# Designing a minibinder for riboflavin synthase

The target is riboflavin synthase from Actinomycetota, the enzyme that completes the biosynthesis of vitamin B2. The site combines its N-terminal loop, short strands and nearby helices, faced by a 64-residue binder with two helices. All structures here are computed, and every verdict on binding is a prediction drawn from a modelled interface rather than a measurement.

Target sequence: MFTGLIEEIGTVLALEQSPERPDAVLTVNASIVTADARPGDSIAVNGVCLTVVDLFADGSFTADVMPETIERSTLAQFEPGTRVNLERAMRADARLGGHIVQGHVDGIATLEVRVPGERWDDLRFSIDPALTRYIAEKGSISINGTSLTVTEVDASGFGVSIIPTTSEATTIGALQPGDRVNIEVDVLAKYVERALEARFETSTYQPAHLRQDSRPSRLSQPGQFNQPGQLNQAGHLNHPGHLNAEAAIATEGMLR

Starting design: MSERERLRRELEEYYRMIEAALRSIDERLARAGGSNREYTEEHQRIASGSRRSAERFLRIVDAM

Structure prediction before any mutation:
Amino acid sequence: MFTGLIEEIGTVLALEQSPERPDAVLTVNASIVTADARPGDSIAVNGVCLTVVDLFADGSFTADVMPETIERSTLAQFEPGTRVNLERAMRADARLGGHIVQGHVDGIATLEVRVPGERWDDLRFSIDPALTRYIAEKGSISINGTSLTVTEVDASGFGVSIIPTTSEATTIGALQPGDRVNIEVDVLAKYVERALEARFETSTYQPAHLRQDSRPSRLSQPGQFNQPGQLNQAGHLNHPGHLNAEAAIATEGMLR
Amino acid sequence: MSERERLRRELEEYYRMIEAALRSIDERLARAGGSNREYTEEHQRIASGSRRSAERFLRIVDAM
């Protein structure tokens, strides 16, 4: 799991694809996040959870990247010299095993407008309308792995305000209109959606069995449980991202 | 296990993750200085808001 607090800006050295390998090899130059890293540790690169394979004396590391991860994120645009936000995974609670659903991209947004200000910059992003229902004003959102507060949202996109220290500590400060970014919505929005679906099925079949076959077919469909980060990230044994929630639950359980 | 019990368990795990994130942020804040401190404090506020929202949602799920 990651906090959304960026520890350093790293630099892409290479993204190498070969017909002899199923995965690409990403090489990133770093220093802070690799100082105590070991092979098998997780590092978020622009909000994408990657597993460290090799570590080098200069602080660089490699990670294997599945083709689907490249296709569903801004990693497809990585070139030598690309600047990236880096965060180490938190030291896992032994009970959780060190793997969680955070670090999975839900979609890509485009910066449309940046309005400079004396105390903060206002940024406006466009994103697939299917995702804006998981974004709430005053809620949190992850942009290239950094957590920010949403200042506005509508059907076409959302806004954030960036204080100078965020601009200095992350790649957000260098964003220009037209730049694409990885988005992860607050996982609580996914839990809200599951609660809403359970309530609809319960109200349809009152007092019909709360665990019945009217369970959302999303559990068996790719979309909700093969949403960003479920299978296209780890493809393995970590806790699946079955969780859907929306900040609208903060309105005291009012289902929309 | 019922869908409500499964949802509640997963939400409790998410809540524990937020608490772990806050401990990690607090540790970094103890070492932070200058502009790094201000950046770290901003994220402490964001994570604290997320914890409050998760607590409220746990109560809602328990009432379902």

Each step modifies the reference, the best design so far, and is compared with it. Replaced residues always belong to the binder, and the partners they touch belong to the target.

## Helix 2 and the target's N-terminal loop

Step 1 combines T40I, H43L and I46H on helix 2. T40 rests on target L5, H43 hydrogen-bonds to the G4 backbone while touching L5 and S147, and I46 lies against S147 and L148. The calculation strongly disfavors the variant and cannot place it reliably. Leucine cannot make the histidine's side-chain hydrogen bond, a plausible cost, though any of the three replacements could be responsible.

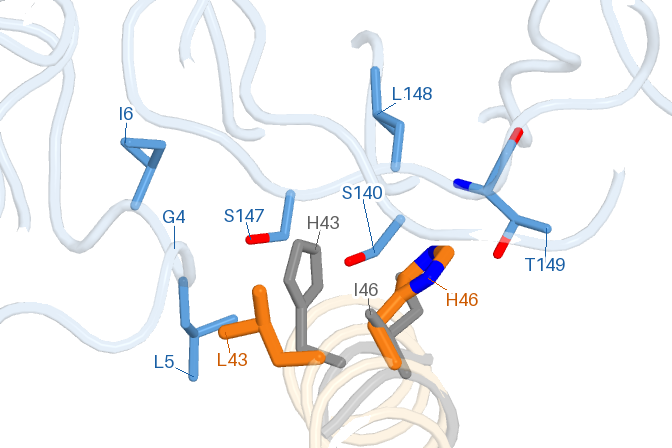
H43L and I46H near target G4, L5, S147 and L148, with the variant overlaid on the earlier pose; old side chains are gray, new ones orange and target residues blue. Each close-up shows one of several predicted models, with close polar atoms joined by dashes; the text goes by what most predictions agree on, which may be fewer bonds.

Step 2 pairs R6K with E42I. R6 only grazes target R194, while E42 leans on I163. The modelled interface deteriorates sharply, leaving no trustworthy pose. The old contacts are too modest to explain this, and the starting design remains the reference.

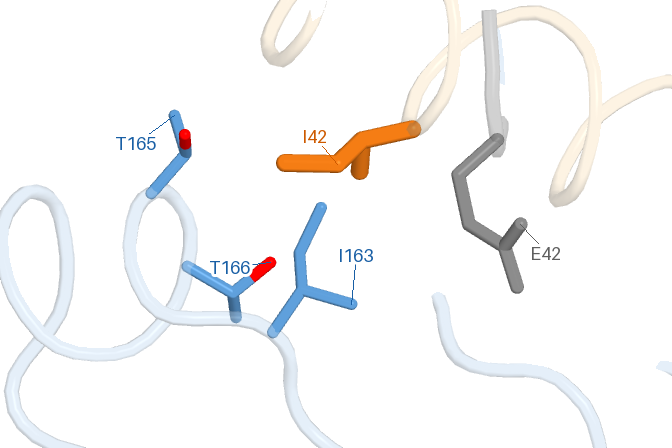
E42I beside target I163, T165 and T166.

Step 3 makes M17L and R28W on helix 1. M17 touches target M1 and L96. R28 lies along L5 and E7, forms a salt bridge with E7 and hydrogen-bonds to the backbone of L5 and I6. This pair is disfavored, and its pose is uncertain. A bulky, rigid tryptophan may fit poorly against the loop, but its effect cannot be separated from that of M17L.

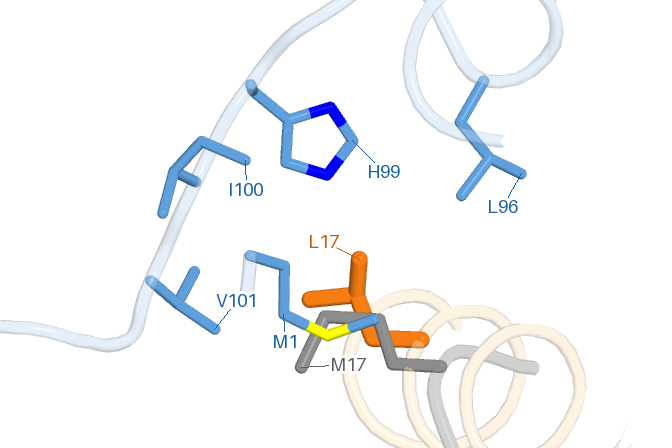
M17L among target M1, L96, H99 and I100.

## The Y191 helix and the neighboring surface

Step 4 introduces E10D and S53A. E10 contacts target Y191 and forms a salt bridge with R194, while S53 brushes L188. The modelled interface improves, and both replacements enter the reference. D10 keeps the same partners, A53 lightly touches L188 and E252, and binder R28 loses its hydrogen bond to the I6 backbone. The contacts show no clear gain. A shorter acid may hold the salt bridge with less freedom, or alanine may steady helix 2.

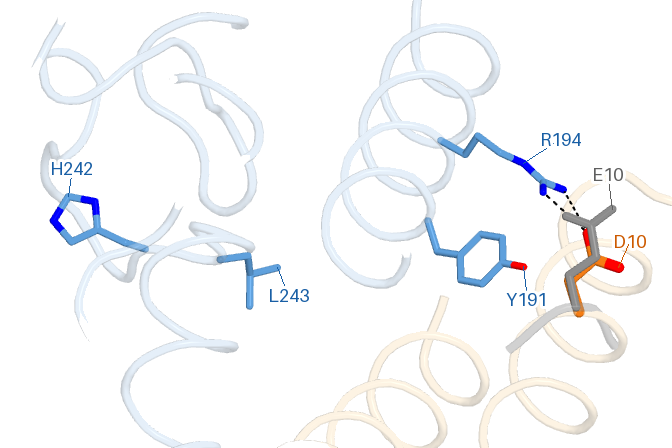
E10D next to target Y191 and R194.

Step 5 tries R28N, H43Y and A53S. In the reference, R28 contacts target L5 and pairs with E7, H43 touches L5 and hydrogen-bonds to T146 and the backbone of G4 and S147, and A53 skims L188 and E252. The result is heavily disfavored, with no dependable placement. Tyrosine may be too large for the polar niche at position 43, although the other replacements could also contribute.

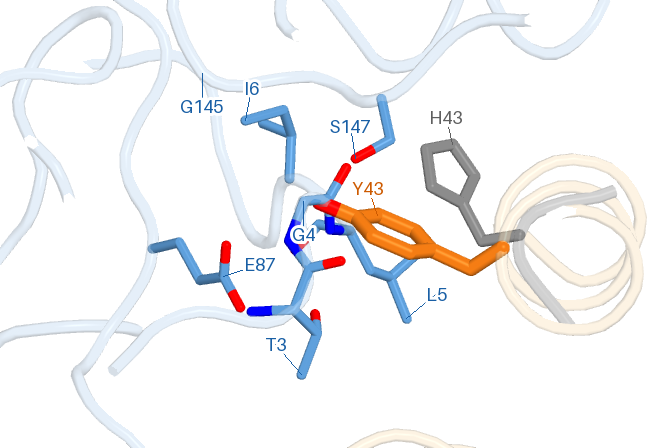
H43Y near target G4, L5, I6 and S147, with the variant overlaid on the earlier pose.

Step 6 brings A47F and F57T. A47 has no persistent partner, whereas F57 covers target L188, Y191, V192 and A195. The modelled interface is essentially unchanged, so the reference stands. F47 reaches T3 and I100, T57 retains only V192, and binder H43 loses its hydrogen bond to T146. Gains and losses may cancel, but an aromatic ring at position 57 appears dispensable in this combination.

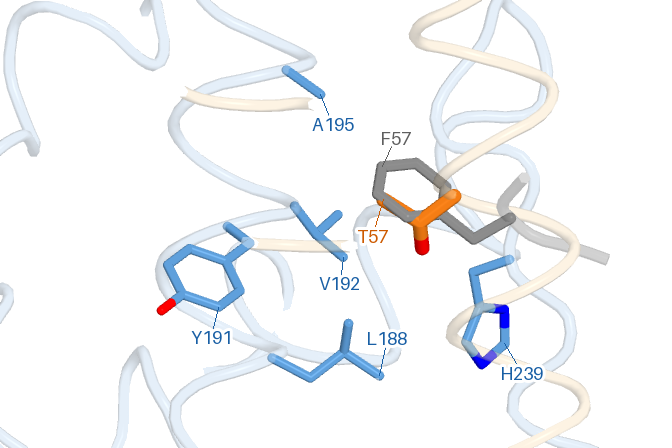
F57T facing target L188, Y191, V192 and A195.

In step 7 the replacements are E38H and R52Y. E38 sits against target I163 and T165, and R52 touches R256 at the C-terminus. The calculation goes strongly against the pair and finds no convincing pose. Both replacements exchange a flexible, charged side chain for a ring, but the contacts do not reveal which matters.

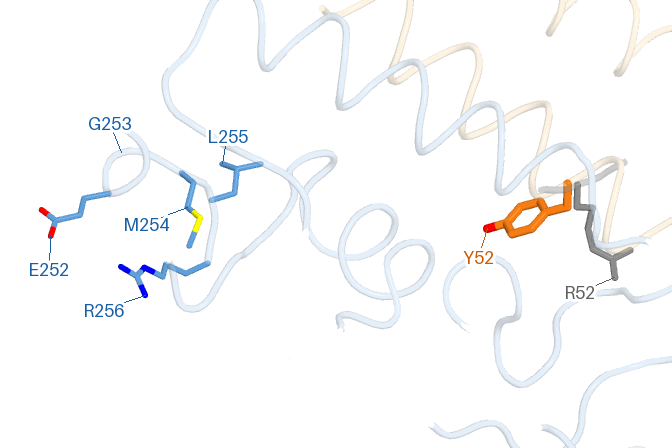
R52Y near target E252, L255 and R256.

Step 8 combines M17E, S50R and F57L. M17 touches target M1 and H99, S50 hardly reaches S140 and D186, and F57 spans L188, Y191, V192 and A195. The modelled interface improves greatly, and all three are carried forward. R50 lies against S140 and forms a salt bridge with D186, E17 keeps the methionine's partners, and L57 contacts Y191 and V192. Binder Y39 and H43 lose their hydrogen bonds to T146. Arginine's reach to a previously unpaired acid is the likeliest benefit, though it is not tested alone.

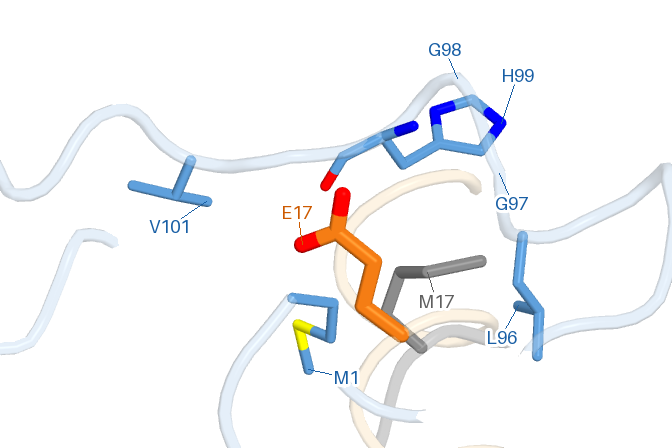
M17E near target M1, L96 and H99.

## Helix 1 and the acidic patch at D186

Step 9 makes L11K and S24P. L11 rests against target Y191 and S24 against M90. A large deterioration follows, and the binder cannot be positioned with confidence. Lysine brings charge to a hydrophobic contact, while proline removes a backbone hydrogen bond within helix 1. Either could account for the loss.

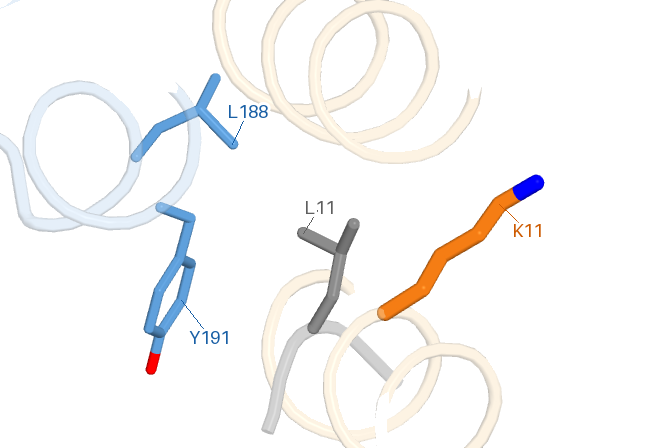
L11K beside target L188 and Y191, with the variant overlaid on the earlier pose.

Step 10 tests E13R with V61A. E13 has no regular contact, and V61 just reaches target A195. The pair is strongly disfavored. R13 grazes L96, G97 and Y191, and A61 has no lasting partner. Elsewhere, binder T40, L57 and M64 lose contact with L5, Y191 and A198, respectively. Even peripheral residues may therefore help seat the helices.

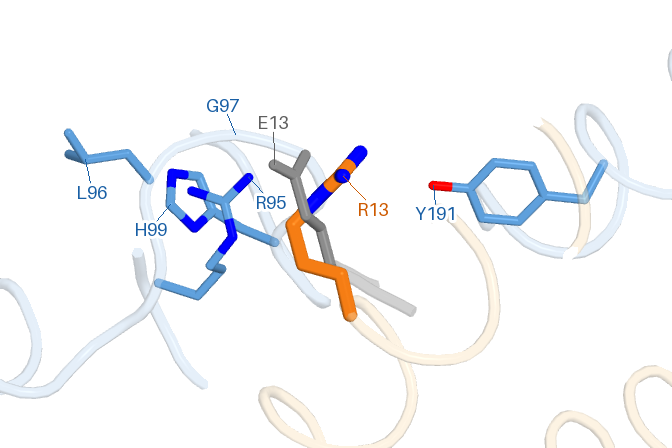
E13R near target R95, L96, G97 and Y191.

Step 11 applies D10E, R50S and M64L. D10 touches target Y191 and pairs with R194, R50 touches S140 and pairs with D186, and M64 meets A198. The modelled interface deteriorates markedly. The pose shifts, with E10 keeping its partners, L64 meeting R199 and S50 too short to do more than brush the surface. Binder R28 also loses its salt bridge with E7. Together with step 8, this suggests that the bridge from R50 to D186 matters, though neither step isolates it.

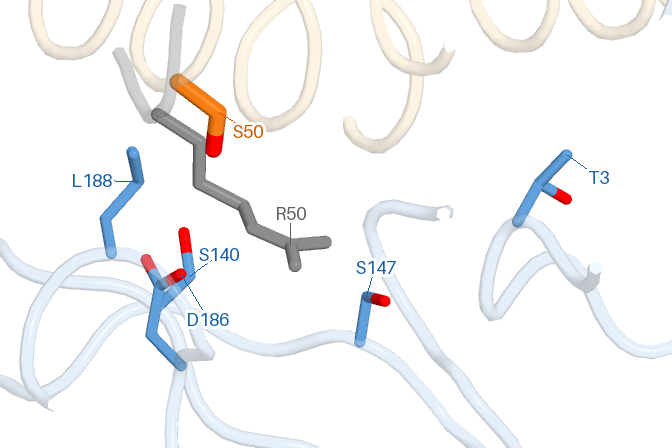
R50S facing target S140, D186 and L188.

Step 12 introduces Y14T, A21Q and R28V. Y14 hydrogen-bonds to target D186 and covers V187, L188 and Y191. A21 touches T3 and M90, and R28 contacts L5 and pairs with E7. The calculation favors this variant, which becomes the reference. T14 hydrogen-bonds to Y191, Q21 adds a hydrogen bond to the F2 backbone, and V28 keeps only L5. Binder R50 now lies closely against D186, and A54 meets L188. Removing the tyrosine may let helix 2 settle closer, and the salt bridge to E7 seems expendable here.

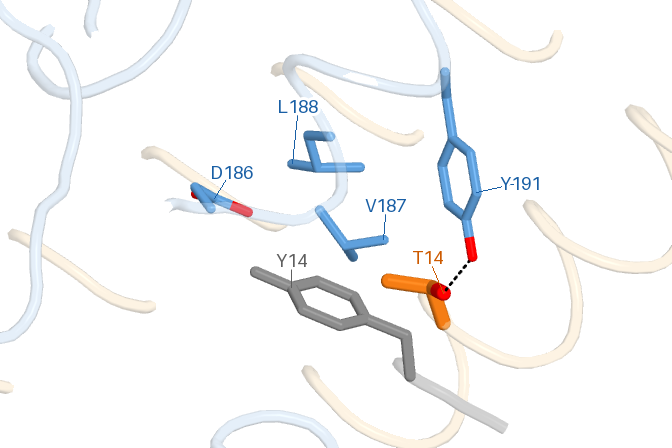
Y14T beside target D186, V187, L188 and Y191.

## R194, the strands and the loop backbone

Step 13 combines E3R, N36R and H43K. E3 forms a salt bridge with target R194, N36 has no stable partner, and H43 touches L5 and hydrogen-bonds to the backbone of G4 and S147. The modelled interface deteriorates severely. In a shifted pose, none of the new side chains holds a contact, and binder L57 leaves Y191. Reversing the charge opposite R194 is a plausible cause, as is the added positive charge overall.

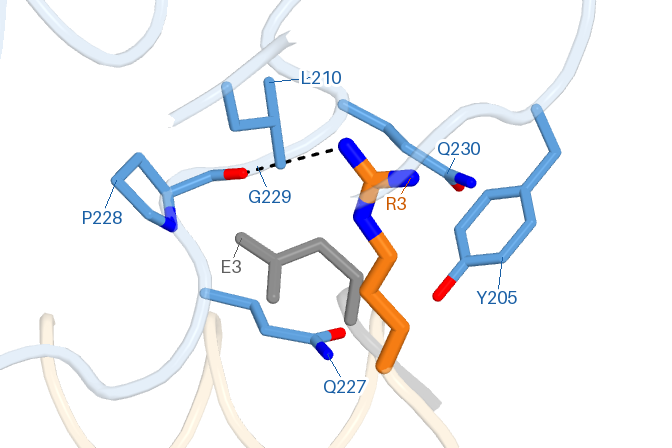
E3R with target Y205, L210 and Q227, the old binder overlaid on the new pose.

Step 14 tries E3N, L7F and I46M. E3 pairs with target R194, L7 lies across Y191, R194 and A195, and I46 meets S147 and L148. The calculation disfavors the set by a wide margin. The pose moves, N3 has no steady partner, F7 lacks the A195 contact, and M46 extends to T149. Binder T14 loses its hydrogen bond to Y191, and L57 its contact with that ring. As in step 13, losing the acid at position 3 may loosen this end of the interface.

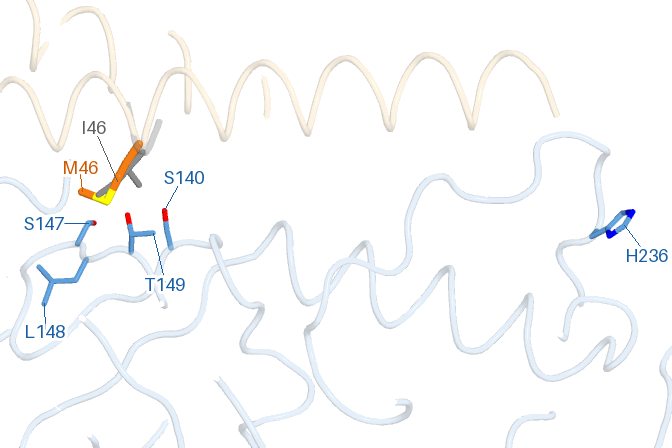
I46M against target S147, L148 and T149.

Step 15 makes R6T, R45H and L57F. R6 skims target R194, R45 has no consistent contact, and L57 touches Y191 and V192. Here the modelled interface deteriorates substantially. T6 still only skims R194, H45 remains unengaged, and F57 adds A195. However, binder E3 loses its salt bridge with R194 and T14 its hydrogen bond to Y191. The larger ring, tolerated in earlier references, may now crowd this region, although R6 is also replaced in the disfavored step 2.

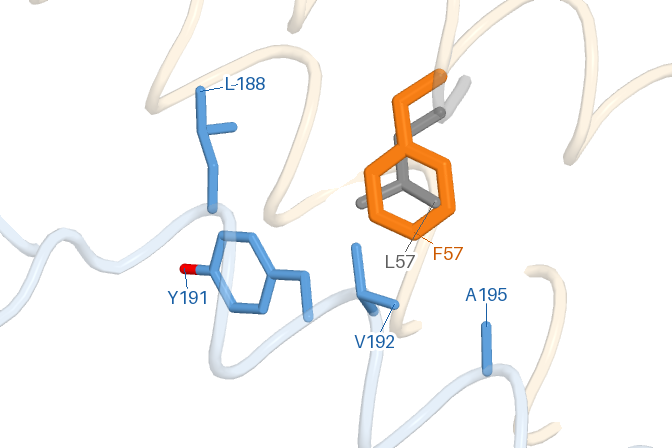
L57F facing target Y191, V192 and A195.

Step 16 pairs S24Y with H43K. S24 touches target M90, and H43 contacts L5 and bonds to the backbone of G4 and S147. The calculation shows no clear preference, and the reference is kept. Y24 rests on T3, while K43 touches L5 and hydrogen-bonds to T146 and the S147 backbone. Binder E42 gains a hydrogen bond to T166. A flexible donor can apparently stand in for histidine, which points toward the other replacements, or their combination with lysine, in step 13.

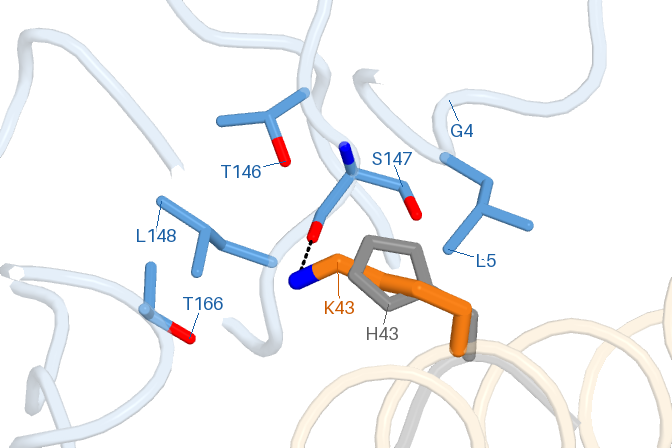
H43K among target G4, L5, T146 and S147.

Step 17 applies Q21E, R59Y and I60V. Q21 hydrogen-bonds to the target F2 backbone and touches T3 and M90, while R59 and I60 have no lasting partners. The variant is disfavored. E21 keeps only T3, Y59 stays unengaged, V60 grazes A247, and binder I25 leaves T3. Glutamate lacks glutamine's amide donor, which could explain the missing backbone bond and part of the decline.

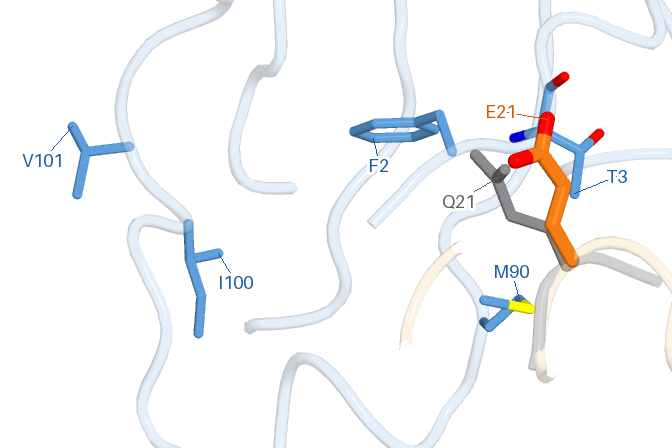
Q21E near target F2, T3 and M90.

## What the target wants from a binder

The best design is the reference from step 12, carrying E10D, Y14T, M17E, A21Q, R28V, S50R, S53A and F57L. Its interface is confidently modelled and is predicted to be far better than that of the starting design.

Final design: MSERERLRRDLEETYREIEAQLRSIDEVLARAGGSNREYTEEHQRIASGRRRAAERLLRIVDAM

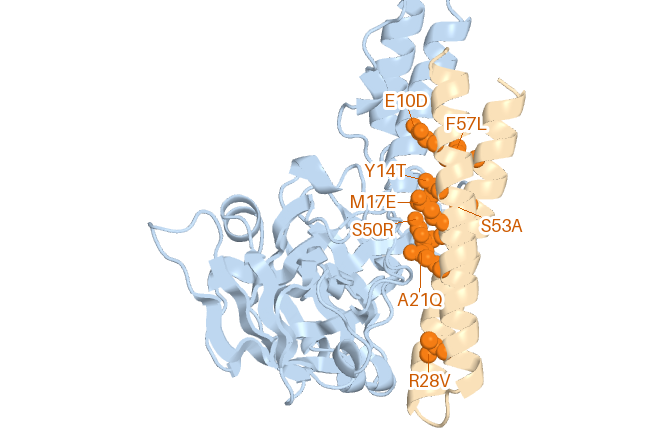
The final complex, with the target pale blue, the binder pale orange and side chains that differ from the start as orange spheres.

The predictions favor complementary charges: acids at binder positions 3 and 10 facing target R194, and arginine at 50 reaching D186. Around target Y191 and V192, they favor leucines at binder 7, 11 and 57, with a small hydrogen-bonding threonine at 14.

Along the target's N-terminal loop and strands, the favored design has glutamine at 21 bonding to the F2 backbone, valine at 28 against L5, and isoleucine at 46 against S147 and L148. Position 43 appears to suit a hydrogen-bond donor such as histidine or lysine. Binder Y39, never replaced, spans the target's loop and the T165 helix.

The calculations disfavor variants that remove the acid at 3 or the arginine at 50, put leucine or tyrosine at 43, or combine charge at 11 with proline in helix 1. Larger side chains and extra contacts bring no reliable predicted gain. Because every step changes several residues, these preferences are inferences from combinations.